The starting design was a 63-residue minibinder modelled against an actinomycete acetyltransferase of the GNAT family. Its second strand paired with a strand near the target's N-terminus, and its first helix lay against a target helix.

Target sequence: MNDDSPFEFSTDPTRIDGARVHELIAHTYWAKDRPRGVMDAAIAGSRPYGVYRRDTGEQVAFARVVTDGVTFAWLADVVVDPGLRGQGVGKLLIAGVVADIEPLGLRRTLLATADAHGLYEQFGWVPVTERYKWMERPGRGASTPVGAPASAPGGAT

Starting design: SNLKRITWRQAARLFASMIDSARRALPDLDSLVAFRYFEEDGEQYVEISIGDASLTFIVEDDN

Predicted structure:
């Protein structure tokens, strides 16, 4: 196929290819051991997003947003096919996600990233400045390498 | 090309505006709104369309 074929962003959850998303996530160090069933449940519990090749329909990027729809959101599991990094696919994904959630009027949308701050900053994310107000309760039994829940198109975590 | 140049942030805002306008106009019209990306001759483009009508822009990073 021609590498110039368009990529298409979609909010349609029925287009999410669970097997393909699981394959994409396997390239990340923070989710490489995540079972398919866990990923399926995570998708079902969130607002999933994809970028697809227009000519073949192949899913090449994924993100999911966890939200109550009215107060806040968490952007998670951002991943782009490694063979397409450095192109505009990741930007299309994040631009589409922002466009979809903007009408919700949320107070804030949070994410964590190890190395993609520049990507998210161009869509309006800023580093949290009052970190002492944020706390975490560490999980049990699960151990992942250091890293956020999401990798950016131009970075890996 | 004579196409207007926009940033990725502006592209997101335009897509959101198109979706919102479609939803207000008719039920399910937003299903006809598409948001696409392609490259040609070293330039990056986005296309935002509704049905047969489309707008294409050269897209670039903020600063």
């Amino acid at each position: 196929m021609n590498d110039d074929s368009p990529f298409e962003f979609s909010t349609d959850p029925t287009r999410i290819d669970g097997a393909r998303v699981h394959e994409l996530i396997a390239h990340t160090y923070w989710a490489k051991d995540r079972p398919r069933g866990v990923m399926d449940a995570a998708i079902a519990g969130s607002r999933p997003y994809g970028v697809y090749r227009r000519d073949t329909g192949e899913q090449v990027a994924f993100a999911r947003v966890v939200t109550d729809g009215v107060t806040f959101a968490w952007l998670a599991d951002v991943v782009v096919d490694p063979g397409l990094r450095g192109q505009g696919v990741g930007k299309l994904l994040i631009a589409g996600v922002v466009a979809d959630i903007e009408p919700l009027g949320l107070r804030r949308t949070l994410l964590a990233t190890a190395d993609a701050h520049g990507l998210y900053e161009q869509f309006g994310w800023v580093p949290v400045t009052e970190r002492y107000k944020w706390m975490e309760r560490p999980g049990r039994g699960a151990s992942t390498p250091v890293g956020a829940p999401a990798s950016a198109p131009g970075g890996a975590t | 090309s004579n196409l207007k140049r926009i940033t990725w942030r502006q592209a997101a805002r335009l897509f959101a505006s198109m979706i919102d306008s479609a939803r207000r106009a008719l039920p399910d019209l937003d299903s006809l709104v598409a948001f696409r990306y392609f490259e040609e001759d070293g330039e990056q483009y986005v296309e935002i369309s509704i049905g047969d009508a489309s707008l294409t822009f050269i897209v670039e990073d903020d600063n």

Binder F35 and Y37 made backbone hydrogen bonds to target F9 and F7, while binder W8, A12, F15 and A16 covered the helical face running from target K91 to A99. Binder R36 and D61 formed salt bridges with target E8 and K91, respectively.

All structures and effects described here come from computational predictions of the interface, and none was measured. Each trial mutated the binder and was compared with the reference, the best design up to that point.

Trial 1 made the mutation Y37F. Besides pairing with target F7, the tyrosine rested on target G88 and L92 and hydrogen-bonded to the G88 backbone. Predicted affinity decreased sharply, and the variant could not be placed with confidence. Phenylalanine keeps the ring but lacks the hydroxyl, so the bond to G88 may have been an important anchor.

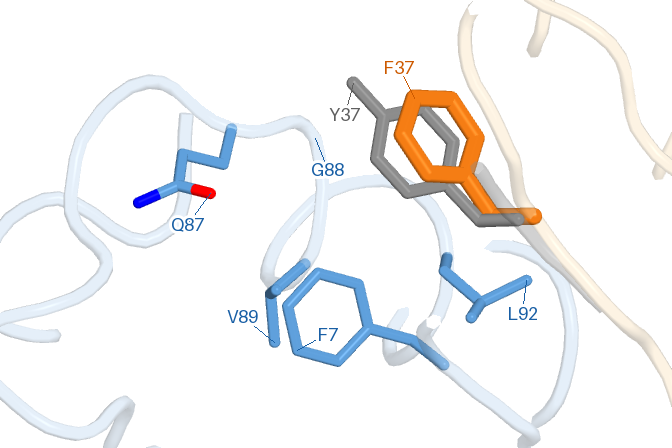
Y37F near target F7, G88 and L92, with the old side chain in gray, the new one in orange and target residues in blue. In every panel, a dashed line is a polar contact in that particular model; the text follows the consensus of the predictions, so the two can differ.

Trial 2 tested R36Q, at an arginine that formed a salt bridge with target E8 while lying close to the like-charged target R54. The mutation was predicted to destabilize the complex severely. No reliable pose emerged. Neutral glutamine cannot form the salt bridge, which probably mattered more than any repulsion from R54.

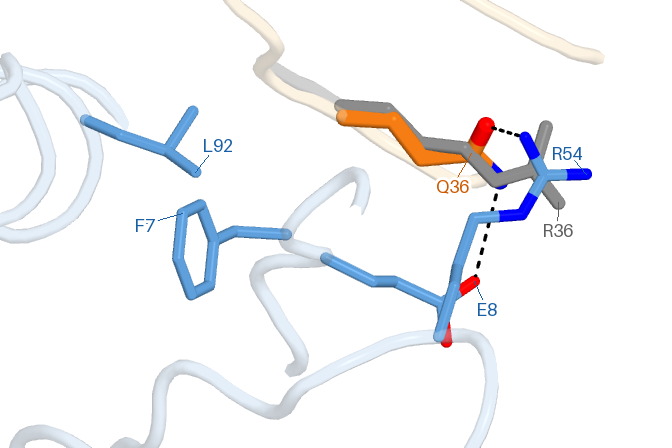
R36Q beside target E8 and R54.

Trial 3 introduced F35L, where the ring sat among target F9, L92, A95 and G96. The modelled interaction got weaker, and the binder's placement became uncertain. Leucine is hydrophobic too, but it may be too small to fill the space between the target's strand and helix.

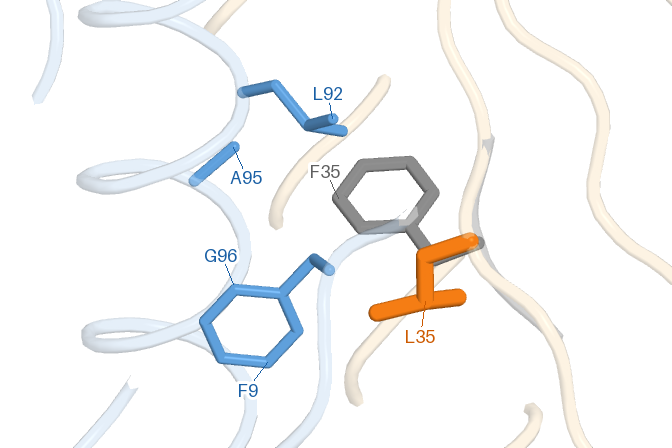
F35L among target F9, L92, A95 and G96.

Trial 4 combined I19R, L32R and E47R, at positions that had no consistent contact with the target. Predicted affinity increased greatly, and this design became the reference. R19 formed a salt bridge with target D100, and R47 formed one with target D3 and hydrogen-bonded to target S5, while R32 remained out of contact. Binder R36 also reached target D3, and binder Y37 settled against target F7. Positive charges probably suited the acidic groups around the site, though no mutation was isolated.

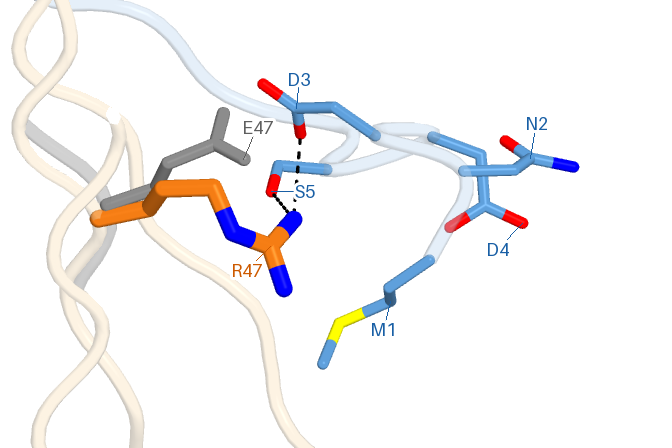
E47R beside target residues M1 to S5.

Trial 5 brought together Q10E, E40K and D62E. Only D62 had reached the target, grazing Q122. The predicted effect was positive, and all three were carried forward. E10 and K40 made no steady contact and E62 still only grazed target Q122, so the contacts did not explain the gain.

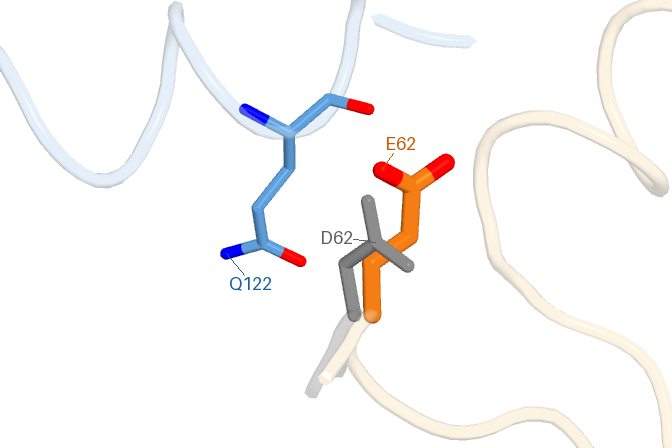
D62E near target Q122.

Trial 6 tried F15Y, on a helix residue that lay against target F9, G96 and A99. Predicted affinity was essentially unchanged, and the reference stood. Tyrosine kept the same contacts, suggesting that the ring did the work and the hydroxyl was merely tolerated.

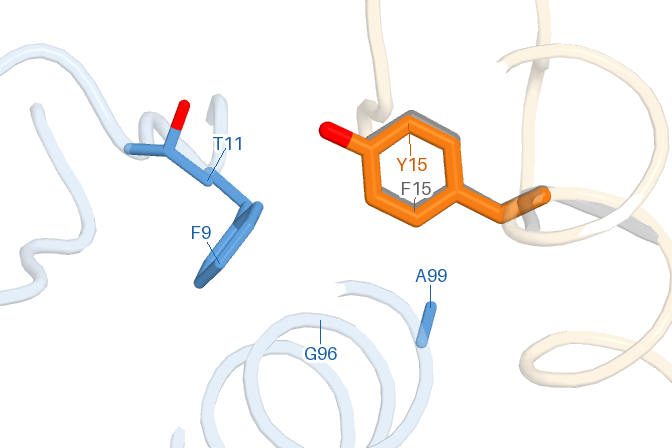
F15Y near target F9, T11, G96 and A99.

Trial 7 made F15L, F38L and D61N. F15 bridged the target's strand and helix, F38 rested on target S5 and P6, and D61 paired with target K91 and touched Q122. The set was predicted to destabilize the complex. L38 kept its partners, but L15 held only target A99, and N61 traded the salt bridge to K91 for a hydrogen bond. Binder A12 gained a contact with target V98. The lost ring at 15 and the lost charge at 61 were both plausible causes.

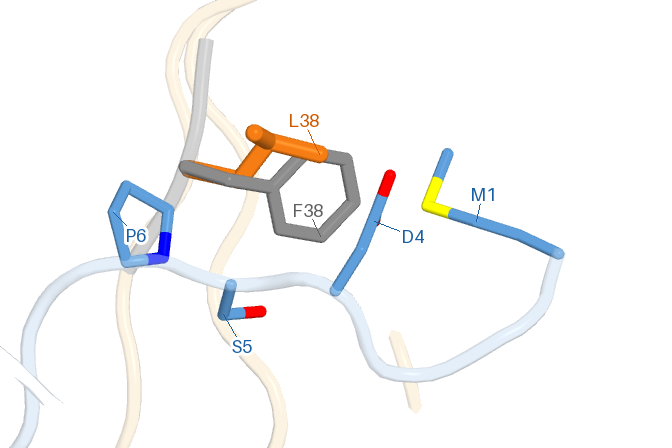
F38L beside target S5 and P6.

Trial 8 combined F15Y, F35L and Y37F, changing the aromatic residues that together covered target F7, F9, G88, L92, A95, G96 and A99. The modelled interaction weakened. Strand pairing survived, Y15 kept its contacts and F37 added target Q87, but L35 no longer reached target A95 or G96. Since F15Y alone had been neutral, the strand mutations, each unfavorable in the starting design, were the likelier causes.

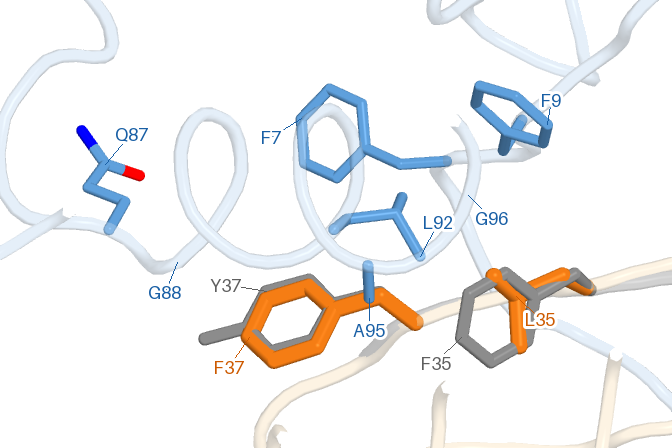
Y37F and F35L near target F7, F9, G88 and L92.

Trial 9 introduced A16L, F35M and E39M. A16 touched target A99, F35 sat between target F9 and the helix, and E39 brushed target Q87 and G88. The predicted effect was strongly negative. L16 extended to target E102 and P103, M35 lost target G96, and M39 only skimmed target Q87, while binder W8 picked up target G88. Flexible methionine may have been a poor substitute for a flat ring, or leucine may have crowded the helices.

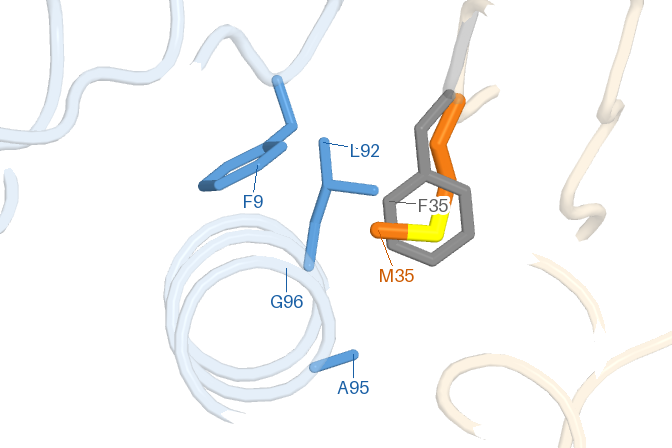
F35M among target F9, L92, A95 and G96.

Trial 10 tested F35Y, Y37F and E39H along the pairing strand, where F35 and Y37 flanked target L92 and E39 lightly touched target Q87 and G88. Predicted affinity fell steeply, leaving no trustworthy pose. A hydroxyl at 35 might fit poorly in that nonpolar space, but Y37F had been costly alone and could account for the result.

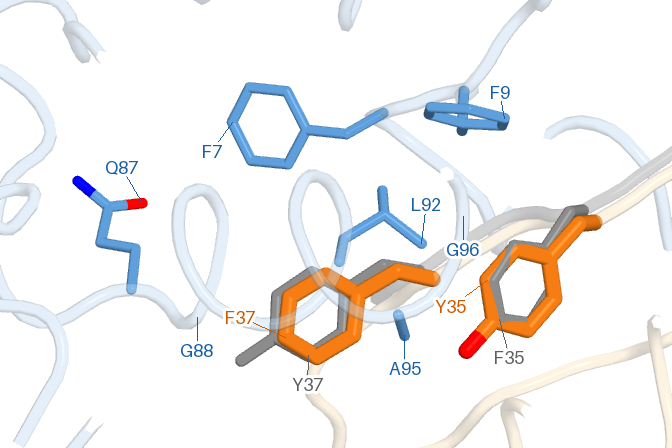
Y37F and F35Y near target F7, F9, G88 and L92.

Trial 11 made Q44D, at a third-strand residue in marginal contact with target Q87 and G88. The mutation was predicted to stabilize the complex and was adopted into the reference. The shorter, acidic D44 had no steady partner on the target, so no new contact accounted for the improvement.

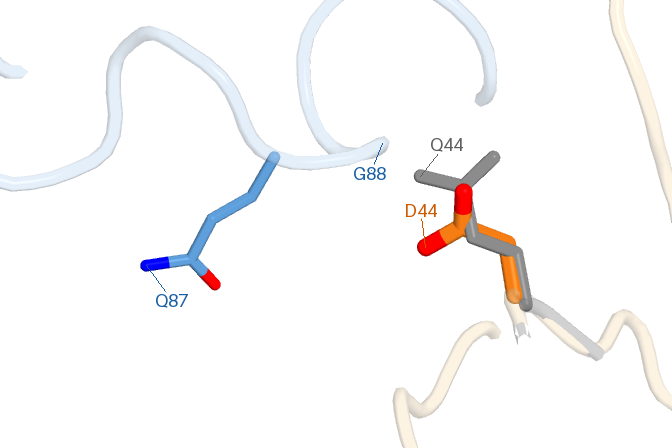
Q44D near target Q87 and G88.

Trial 12 combined F15Y, S31L and F35L. Both phenylalanines lay against target F9 and G96, whereas S31 was in a loop without consistent contact. The modelled interaction became much weaker. Y15 retained its partners and L31 found none, while L35 again fell short of target A95 and G96. This was consistent with a need for the ring at 35, although the loop mutation may have added to the loss.

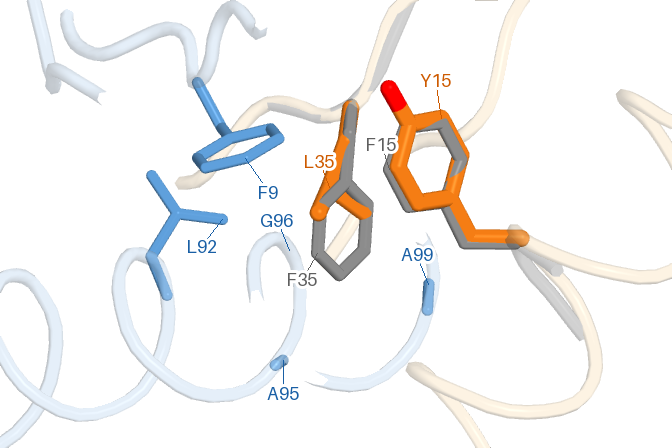
F35L and F15Y near target F9, L92, G96 and A99.

Trial 13 tried W8Y, R19L and R47Y. W8 lay on target K91, L92 and F123, and R19 and R47 formed the salt bridges to target D100 and D3. Together the mutations were predicted to destabilize the complex heavily, and the binder had no dependable placement. Removing both charges while shrinking the ring offered several possible causes that could not be separated.

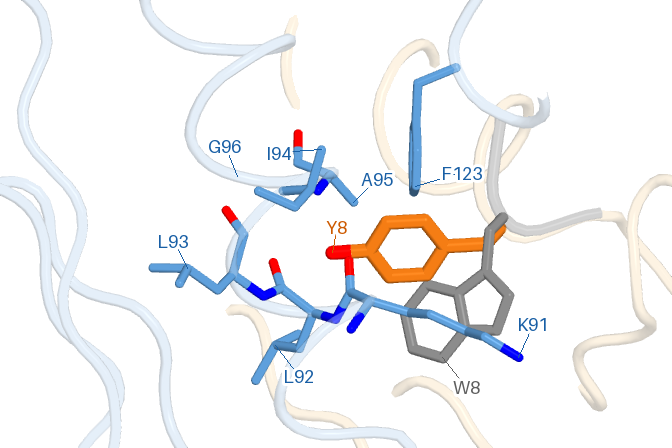
W8Y overlaid on the reference pose, near target K91, L92 and F123.

Trial 14 made A16V, R36K and E62A. A16 touched target A99 and E62 grazed target Q122, while R36 paired with target D3 and E8 and lay along S5, F7 and R54. Predicted affinity decreased greatly, with no confident model of the complex. Lysine keeps the charge but may not span both acids as arginine's broad tip can. The branched valine could also have disturbed the helix.

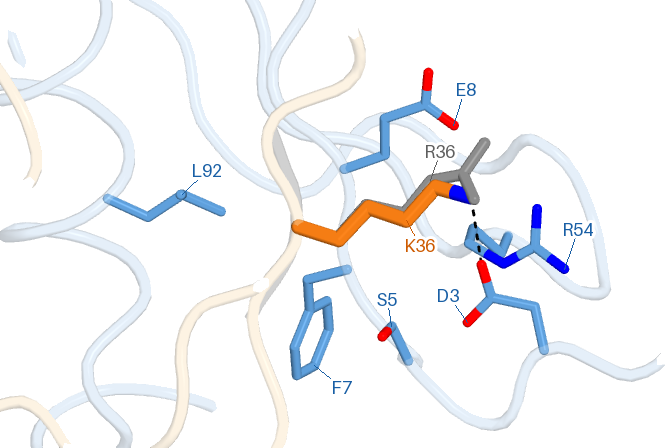
R36K near target D3, E8 and R54.

Trial 15 tested I58V, in the fourth strand and out of steady contact with the target. The predicted effect was neutral, and the mutation was not kept. Valine made no consistent contact either, as might be expected of a conservative change away from the interface.

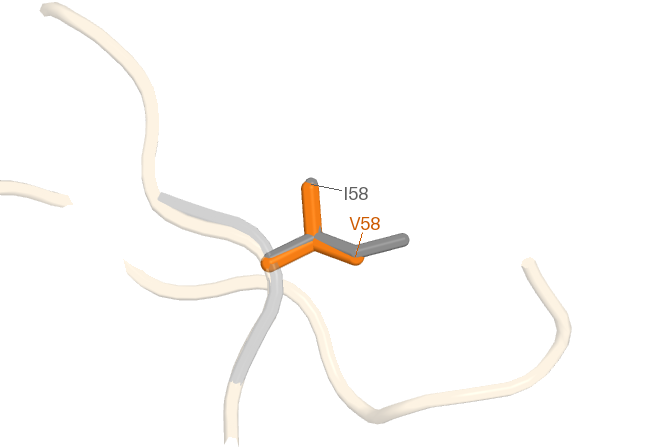
I58V, with no target residue close enough to be drawn.

Trial 16 introduced A12M, where the alanine's methyl group met target A95. The modelled interaction got far weaker. Methionine touched target V98 and A99 as well as A95, so a wider footprint did not mean a better fit. The helices probably approached too closely here to accommodate a long side chain.

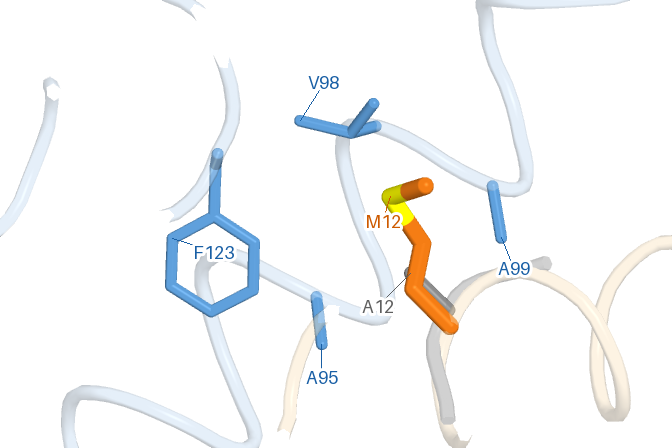
A12M near target A95, V98, A99 and F123.

Trial 17 combined F15L, R36N and R47T. F15 covered target F9, G96 and A99, both arginines paired with target D3, and R36 also paired with target E8. The predicted effect was negative. L15 retained only target A99, N36 touched target E8 without a salt bridge, and T47 barely reached target S5. Reduced packing and the loss of charge pairing probably both contributed.

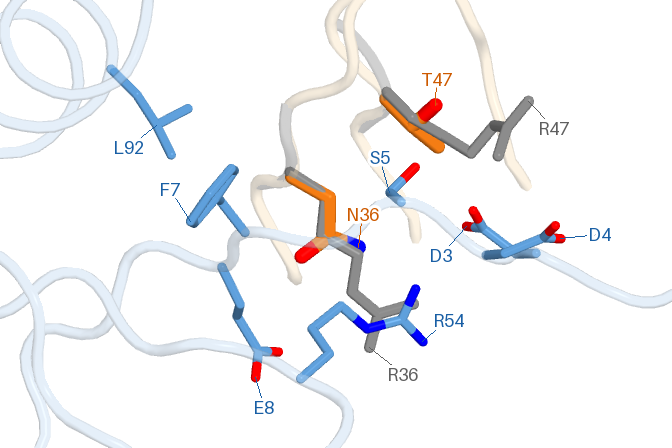
R36N and R47T near target D3, S5 and E8.

Trial 18 made R9Q, F15M and Y37F. R9 and Y37 hydrogen-bonded to the backbone of target Q122 and G88, respectively, and F15 lay on target F9, G96 and A99. Predicted affinity decreased. Q9 rested on target F123 instead, M15 kept only target A99, and F37 stayed paired and gained target Q87 but lost the bond to G88. Each mutation gave up an interaction, so the cost may have been shared.

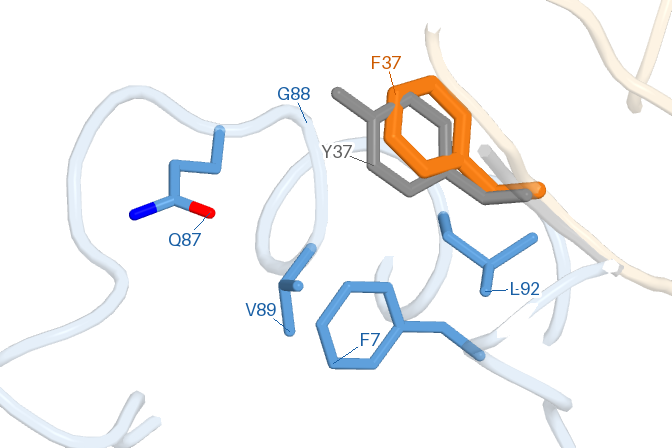
Y37F near target F7, Q87, G88 and L92.

The best design was the one from trial 11, carrying Q10E, I19R, L32R, E40K, Q44D, E47R and D62E. Its interface was modelled with confidence, and its predicted affinity was far above that of the start.

Final design: SNLKRITWREAARLFASMRDSARRALPDLDSRVAFRYFEKDGEDYVRISIGDASLTFIVEDEN

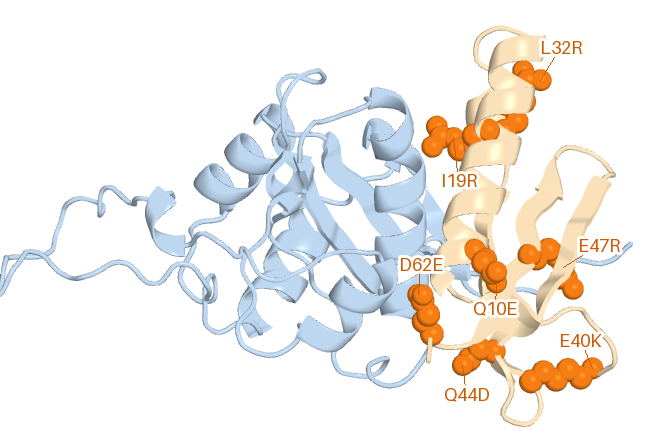
The final complex, with the target in pale blue, the binder in pale orange and side chains that differ from the start as orange spheres.

For this target, the predictions favored a binder strand paired with target F7 and F9, carrying phenylalanine at 35 to pack between strand and helix, arginine at 36 to meet target D3 and E8, and tyrosine at 37 to reach the target G88 backbone. On the binder helix, they favored a small residue at 12 opposite target A95 and an aromatic ring at 15, either phenylalanine or tyrosine.

Around that core, they favored arginines at binder positions 19 and 47, facing target D100 and D3. These were tested only in combinations, as were binder W8, R9, A16 and D61, all of which appeared worth keeping. Aspartate at 44 was preferred for reasons the contacts did not show. The changes to avoid, by these predictions, were replacing the interface rings with aliphatic side chains, removing the hydroxyl at 37, neutralizing the salt bridges and adding bulk where the helices meet.